Student: The target is the aspartate carbamoyltransferase regulatory chain from Methanocorpusculum labreanum, with this sequence: MVRAISDGIVISPIKNGTVIDHITPGEGLTVLRILGIRDGTNVTVIVASNVPSSRGGRKDMVKIENRELLKDEVDKIALVAPDATISIIRNFKVSVKKPVEVPKQIIGVIKCPNPNCITNTKEPVQSRFVVHPRGFRCQYCDSLISCEMDIGDYI

The starting design is a 63-residue minibinder: MIRIEDPEEVTDPNGDRYYRARVIWDDPDVDDPIPDDADVLIRPTGNHIIIVNDAGPFPFRRL

Computed backbone of the complex, before any changes:
């Protein structure tokens, strides 16, 4: 869509796809990265950034043509956007609408910030974190990714 | 339906070009209407990623 868009652009309704709504403001592009969506994609992706939310305040929103999400992708999104809602579009209609849920145990998703953790070695050990009131706690070395840190940096 | 009207090419502070436009967003798939004065960021690289930004800093980062 470079040059000569003088008449504007109309984006038609999608037949199938996913809407991720109520994303933490500023995290919409992080959601795209988690999903492996980069420049040069051949499907339509729309990001609304820092828009008003009916829940108060601001939100991001991502709409993706021809993509349904895997369970582990939804779990990663829940870590950066815990208040998000996922709508699955089928045949031009919302087929399923559900909030994300942060798993009680987060396995093989978060990289431990302790470089000496066994999960950051060559041993075949997946990371394991649990939800903590102040963030996420590694179950092997007790390292804490605090709520002040950007969890997206460790996924 | 999403309509992007009256596009105007602008350059962000990093020197990247994009189109600023008016957005008409009548989309039953989302919970909230997007304001019709929201800025649109469309990269001139011709990819299919369209960013609509309402009065925030430019969210232009490499994907």
């Amino acid at each position: 869509m470079v040059r000569a868009i003088s008449d504007g652009i109309v984006i038609s309704p999608i037949k199938n796809g996913t809407v991720i709504d109520h994303i933490t403001p500023g995290e919409g592009l992080t959601v795209l990265r988690i999903l492996g969506i980069r420049d040069g994609t051949n499907v339509t992706v729309i990001v609304a950034s820092n828009v008003p939310s009916s829940r108060g305040g601001r939100k991001d929103m991502v709409k993706i043509e021809n993509r349904e999400l895997l369970k582990d992708e939804v779990d990663k999104i829940a870590l950066v956007a815990p208040d998000a809602t996922i709508s699955i579009i089928r045949n031009f209609k919302v087929s399923v609408k559900k909030p994300v849920e942060v798993p009680k145990q987060i396995i093989g998703v978060i990289k431990c910030p302790n470089p000496n953790c066994i999960t950051n070695t060559k041993e075949p050990v997946q990371s394991r974190f649990v939800v903590h009131p102040r963030g996420f706690r590694c179950q092997y070395c007790d390292s804490l990714i605090s709520c002040e840190m950007d969890i997206g940096d460790y996924i | 339906m999403i309509r992007i009207e009256d596009p105007e090419e602008v350059t962000d502070p990093n020197g990247d070009r994009y189109y600023r436009a008016r957005v008409i967003w009548d989309d039953p798939d989302v919970d909230d209407p997007i304001p019709d004065d929201a800025d649109v960021l469309i990269r001139p690289t011709g990819n299919h990623i369209i960013i609509v930004n309402d009065a925030g800093p430019f969210p232009f980062r490499r994907l």

What does the site look like?

Tutor: It is mostly strands, flanked by loops and a helix. The binder's first strand pairs with the backbone of target I9 and I11, and its fifth with target V45, V47 and S49. Binder W25 rests against target I46, A48 and M61, while an acidic binder loop meets target K59, K63 and K97. All structures and outcomes here are predictions, and none of these binders has been made or measured.

Student: What does Y to F at position 19 do?

Tutor: Predicted affinity is about the same, so the start remains the running best. Either ring on this third-strand site touches target I5, which suggests that the hydroxyl is dispensable.

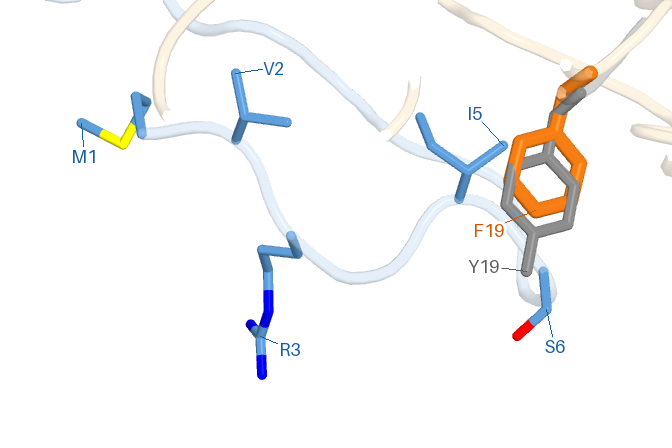
Y to F at position 19, with the old side chain gray, the new one orange, and target residues, including I5 and S6, blue. Here and below, any dashes link polar atoms that lie close in one sampled model; a bond that most other predictions lack is treated as absent in the text.

Student: And I to L at position 42 with H to W at position 48?

Tutor: The mutant scores level with the start. On the fifth strand, binder W48 spreads across target L32, I37, R38 and their neighbors, while binder L42 grazes target I9. However, the pose shifts, and contacts with target I5 and a backbone bond to target V45 disappear, perhaps offsetting the gain.

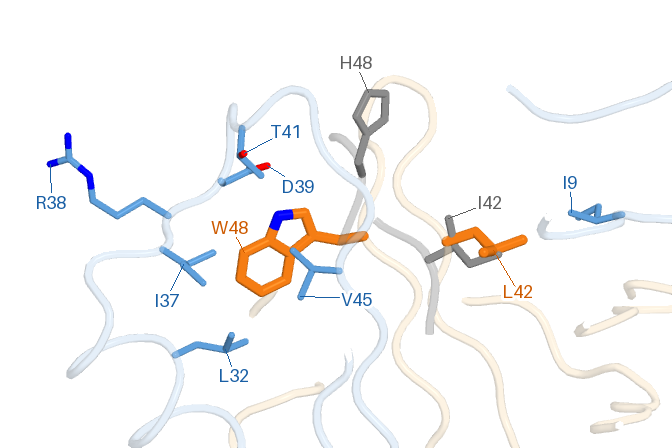
I to L at position 42 and H to W at position 48, with target I9, L32, I37 and R38.

Student: What about I to V at position 50 and V to I at position 52?

Tutor: Computed binding hardly moves. Binder V50 touches target V47 but no longer reaches target I11, and binder I52 only brushes target S49. Moving a methyl group along this strand brings no evident benefit.

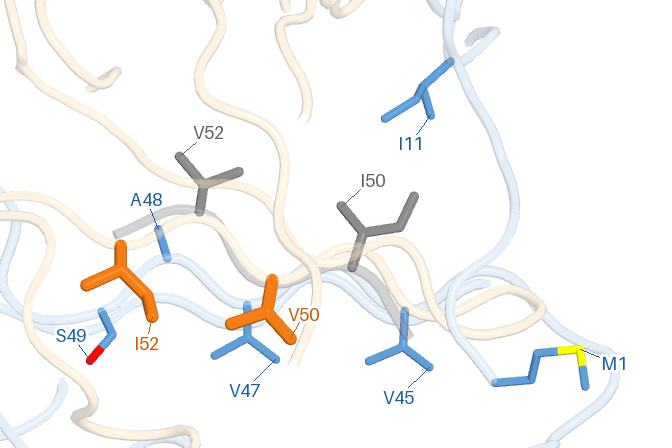
I to V at position 50 and V to I at position 52, near target I11, V47 and S49.

Student: Suppose V to I at position 52 comes with H to V at position 48?

Tutor: Predicted affinity is again similar. Binder V48 meets target M1, V2 and I11, and binder I52 meets target V51. These nonpolar contacts replace the backbone hydrogen bonds at both positions, apparently an even trade.

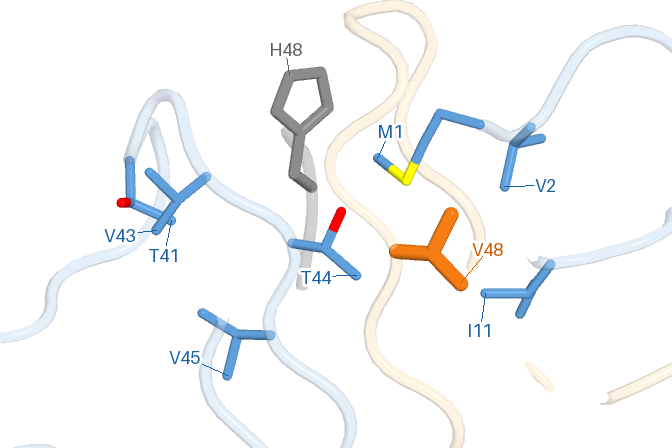
H to V at position 48, with target M1, V2, I11 and V45.

Student: In the first strand, how do M to F at position 1 and E to L at position 5 fare?

Tutor: They leave computed binding about where it is. Binder F1 lies against target V10 as methionine does, and binder L5 merely skims target D7 and G8, which offer leucine little to bury itself against.

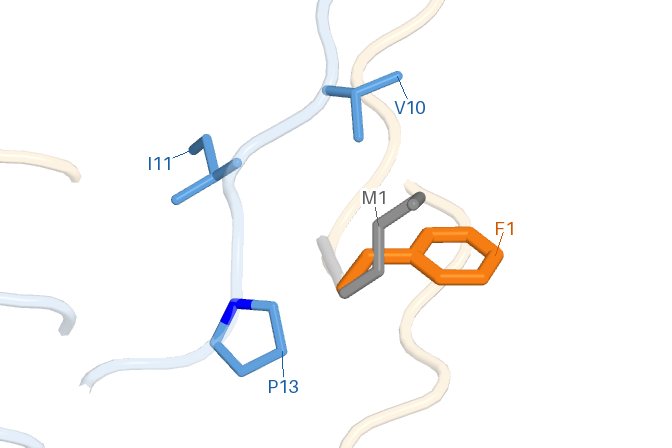
M to F at position 1, beside target V10, I11 and P13.

Student: What happens with V to Y at position 30 and I to L at position 51?

Tutor: This mutant scores on a par with the start. In the acidic loop, binder Y30 keeps target M61 and adds V19 and K63, while binder L51 settles against target V47. The salt bridge from binder D31 to target K97 is lost, possibly canceling the extra packing.

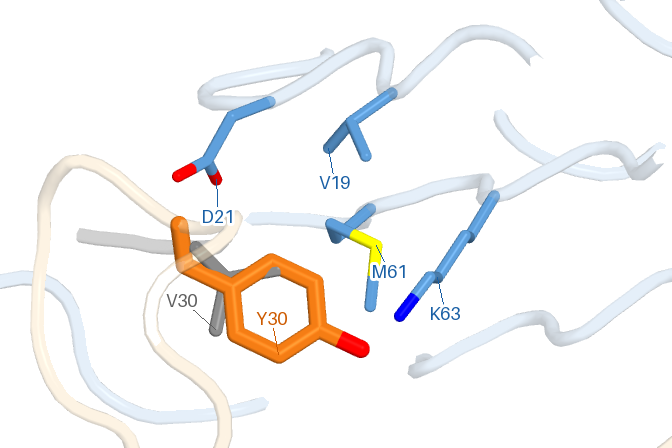
V to Y at position 30, with target V19, M61 and K63.

Student: And P to K at position 7?

Tutor: Predicted affinity holds steady. Unlike proline, lysine has a backbone NH to donate, and this loop position now makes a backbone hydrogen bond with target I5 and touches target D7 and I9. Meanwhile binder Y19 loses target I5.

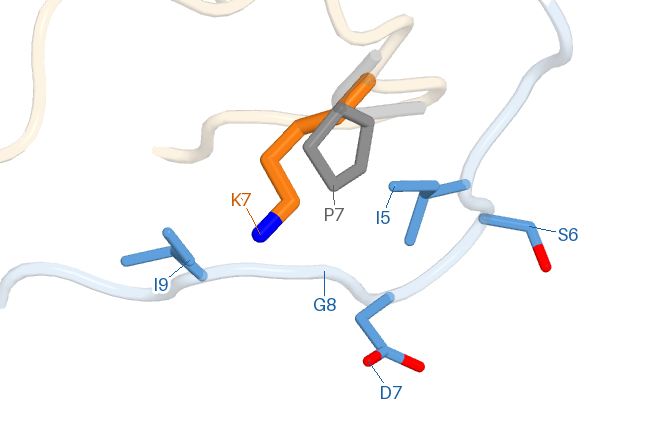
P to K at position 7, alongside target I5, D7 and I9.

Student: How about I to M at position 2 with D to F at position 29?

Tutor: There is little change in computed binding. Binder M2 keeps its pairing with target I11 and reaches target I46. Binder F29 gives up the salt bridge to target K63 and lies against target I89, F92, K93 and V94, so packing may simply be replacing a charge pair.

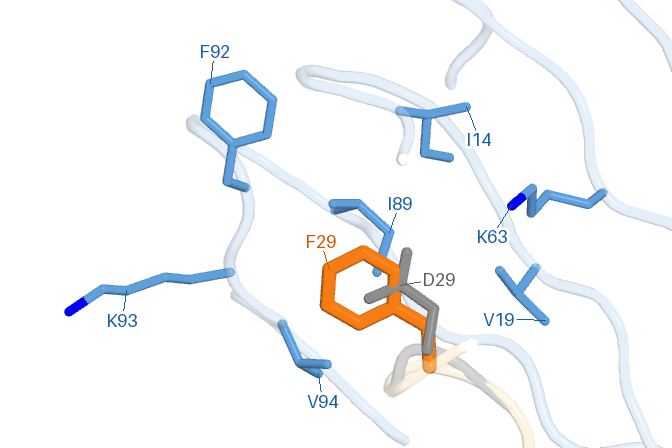
D to F at position 29, among target K63, I89, F92 and V94.

Student: What comes of I to V at position 49 and A to S at position 55?

Tutor: The pair scores much like the start. Binder V49 pairs with the backbone of target V45 and V47 and touches target V2 and I11, while binder S55 scarcely reaches target R58. Against that, binder W25 loses target I46, and binder V30 loses target M61.

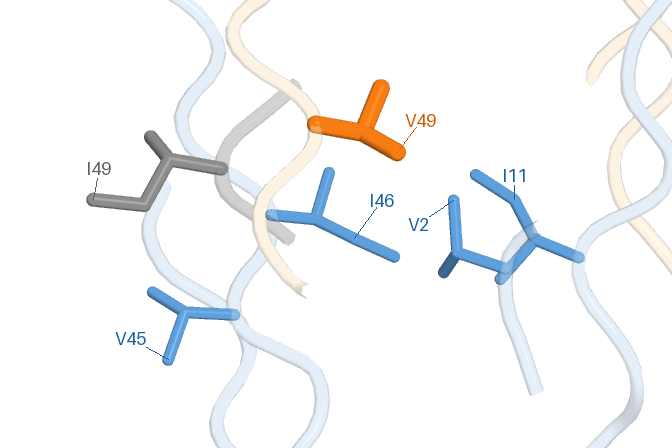
I to V at position 49, with the old binder laid onto the new pose, near target V2, I11 and V45.

Student: And H to E at position 48 with I to V at position 50?

Tutor: Predicted affinity is essentially unchanged. Binder E48 hydrogen-bonds to the backbone of target D39 and G40, but sits close to the negative charge of D39, which may undo the benefit. Binder V50 again touches target V47.

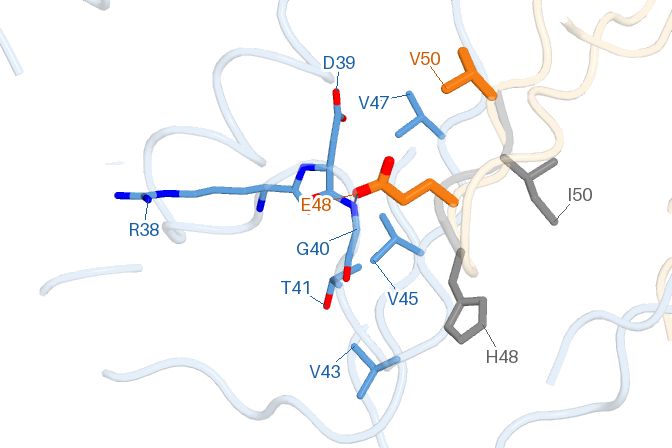
H to E at position 48 and I to V at position 50, with target D39, G40 and V47.

Student: What does I to Y at position 49 give?

Tutor: Computed binding stays level, so the start is still the running best. Binder Y49 reaches target V2, I9, I11 and T44 and pairs with target V45 and V47. A better-connected side chain does not necessarily make a better design.

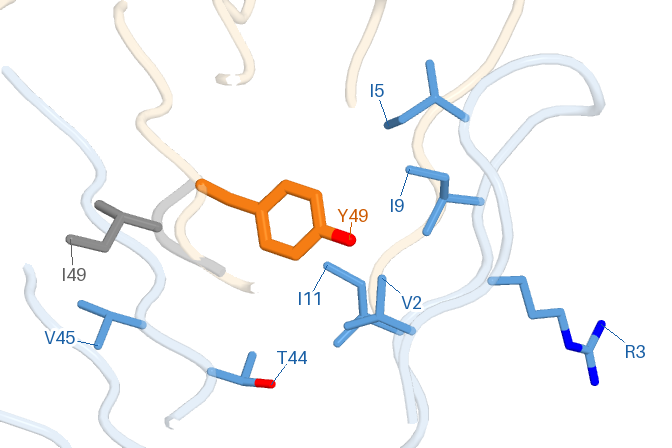
I to Y at position 49, with target V2, I9, I11 and T44.

Student: What about H to I at position 48 and F to I at position 58?

Tutor: Predicted affinity increases, and this mutant becomes the running best. Binder I48 leans on target R38 in place of the backbone bond to target V45, and binder I42 and V52 gain packing against target I5 and S49, respectively. Loop position 58 has no lasting contact before or after. Isoleucine suits strands and may help seat this one, but neither swap is tested alone.

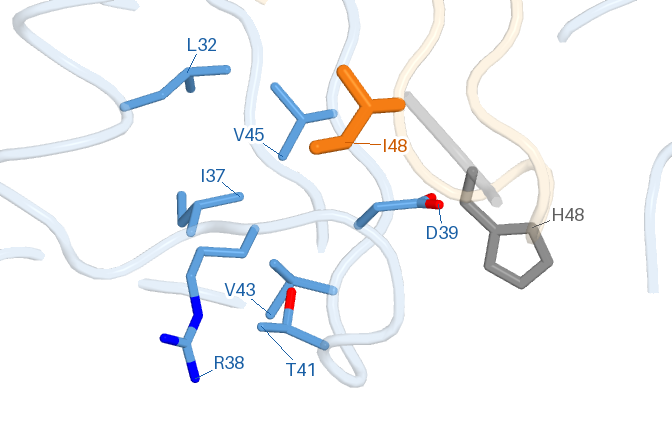
H to I at position 48, near target R38, T41 and V45.

Student: On that background, how do N to I at position 47 and V to P at position 52 do?

Tutor: They score about even with the running best and are not kept. Binder N47 hydrogen-bonds to target G40, T41 and V45, and isoleucine exchanges those bonds for nonpolar contact with target L32 and V45. Proline moves the contact at position 52 from target S49 to V51.

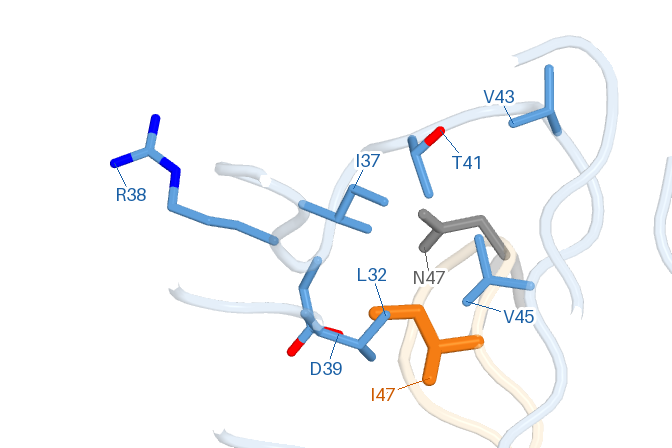
N to I at position 47, with target L32, T41 and V45.

Student: And D to Q at position 29 with P to I at position 35?

Tutor: Computed binding goes up, and both swaps carry forward. Binder Q29 replaces the salt bridge to target K63 with a hydrogen bond, keeps target I89, touches target P13, and bonds to the backbone of target I14 and F92. Glutamine is longer than aspartate and can donate hydrogen bonds, which plausibly suits this spot. Position 35 loses its contact with target P52, though its share in the result is unknown.

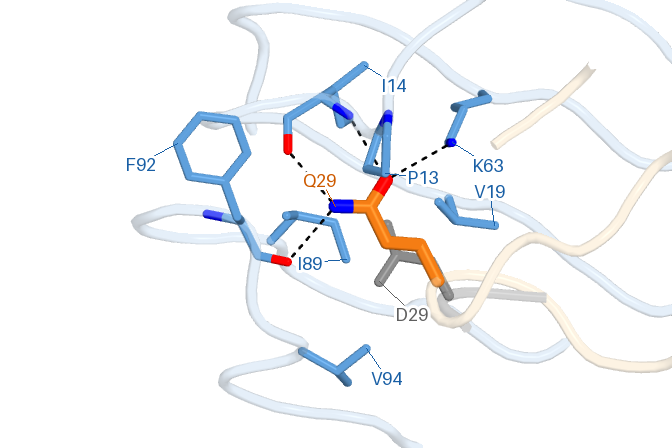
D to Q at position 29, among target P13, I14, K63 and F92.

Student: What follows from E to I at position 8 and V to G at position 52?

Tutor: Predicted affinity is lower, so the running best stands. Position 8 makes no stable contact either way. Binder G52 has a backbone bond to target S49 but no side chain to rest against it. The pose shifts, and binder I2 and W25 both lose target I46. Glycine may loosen the strand, although the other swap could contribute.

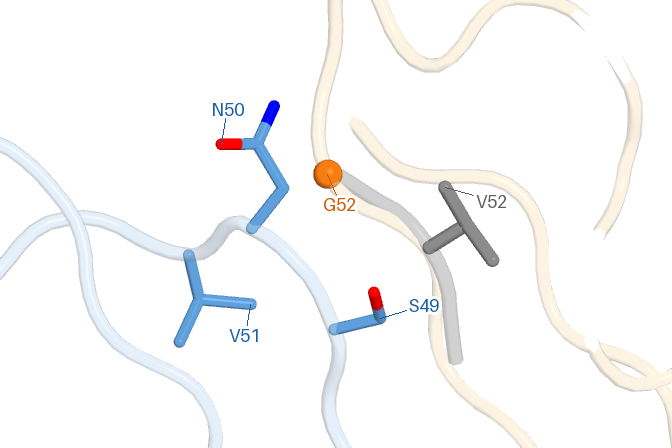
V to G at position 52, beside target S49, N50 and V51.

Student: How about Q to M at position 29 and N to W at position 53?

Tutor: Computed binding is roughly the same, and neither is kept. Binder M29 trades glutamine's hydrogen bonds for a nonpolar fit against target V19, I89 and V94. Binder W53 keeps its backbone bonds to target S49 and N50 and adds target A48, but loses a hydrogen bond to target R58. Packing may compensate for the lost polar contacts.

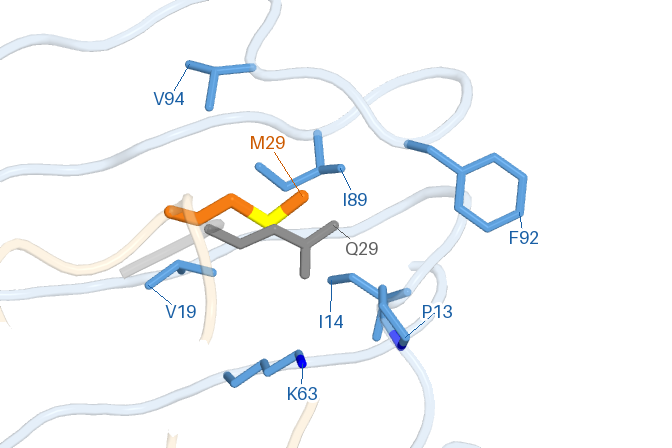
Q to M at position 29, with target V19, I89 and V94.

Student: What do P to D at position 28 and T to D at position 45 do?

Tutor: This mutant scores above the running best and replaces it. Position 28 only grazes target V94, as before. Binder D45 keeps a hydrogen bond to the backbone of target G40 but loses threonine's contacts with target D39. Nearby, binder N47 gains target V43 and binder I48 gains target T41. The loop may settle differently, but the contacts give no clear explanation.

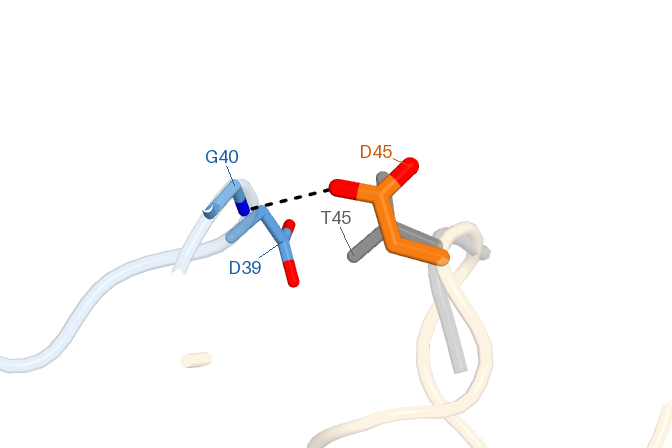
T to D at position 45, next to target D39 and G40.

Student: And R to D at position 61?

Tutor: Predicted affinity is higher, and the swap is kept. Neither residue at this loop position holds a contact with the target. Elsewhere, binder D54 gains packing against target R58, and binder P59 against target L29, so the effect is probably indirect, through charge or the shape of the tail.

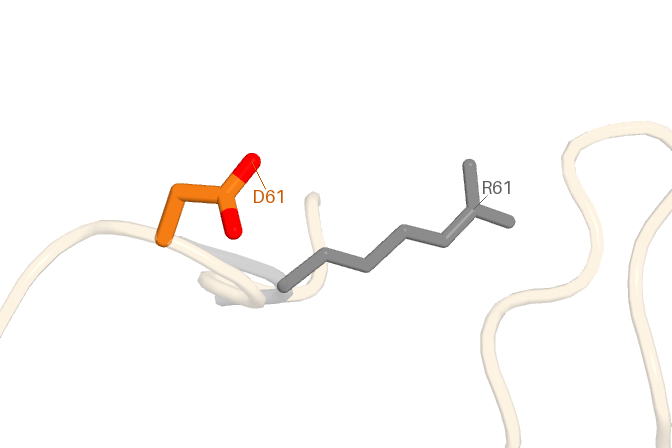
R to D at position 61, with the old binder laid onto the new pose and no target residue close enough to draw.

Student: What about R to H at position 43 with I to A at position 49?

Tutor: Predicted affinity decreases sharply, and both swaps are dropped. Binder H43 hydrogen-bonds to target D39 but lacks arginine's salt bridge. Binder A49 keeps its backbone pairing yet loses target I46, as does binder I2. The lost charge pair, the lost packing, or both could be responsible.

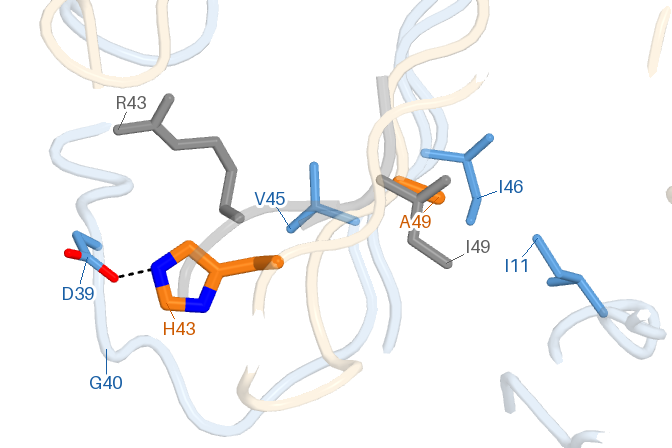
R to H at position 43 and I to A at position 49, with target D39, V45 and I46.

Student: Which design is best overall?

Tutor: It is the one carrying D28, Q29, I35, D45, I48, I58 and D61. Its predicted affinity is far higher than the start's, and its interface is modelled with confidence: MIRIEDPEEVTDPNGDRYYRARVIWDDDQVDDPIIDDADVLIRPDGNIIIIVNDAGPIPFDRL

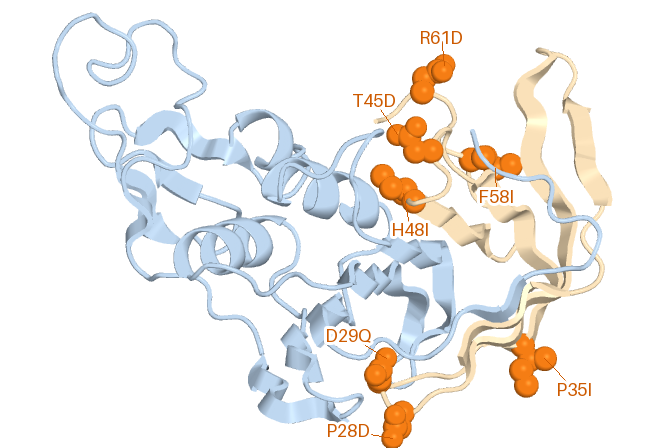
The final complex, with the target pale blue, the binder pale orange, and side chains that differ from the start as orange spheres.

Student: So what does this target want from a binder?

Tutor: The predictions favor backbone pairing on two fronts: binder I2 and I4 with target I11 and I9, and binder N47, I49, I51 and N53 along target V45 to N50. Sizable nonpolar side chains at binder positions 2, 25 and 49 cover target I46. Around them, binder D27, D31, D32 and D54 meet target K63, K97, K59 and R58, respectively, and binder R43 pairs with target D39.

They also favor isoleucine at binder position 48, glutamine at 29 and aspartate at 45, each with its partner swap, and aspartate at 61 on its own. They argue against glycine at 52 and against removing the charge at 43 together with the bulk at 49, though both warnings come from double swaps. Simply adding aromatic bulk brings no predicted gain in these mutants.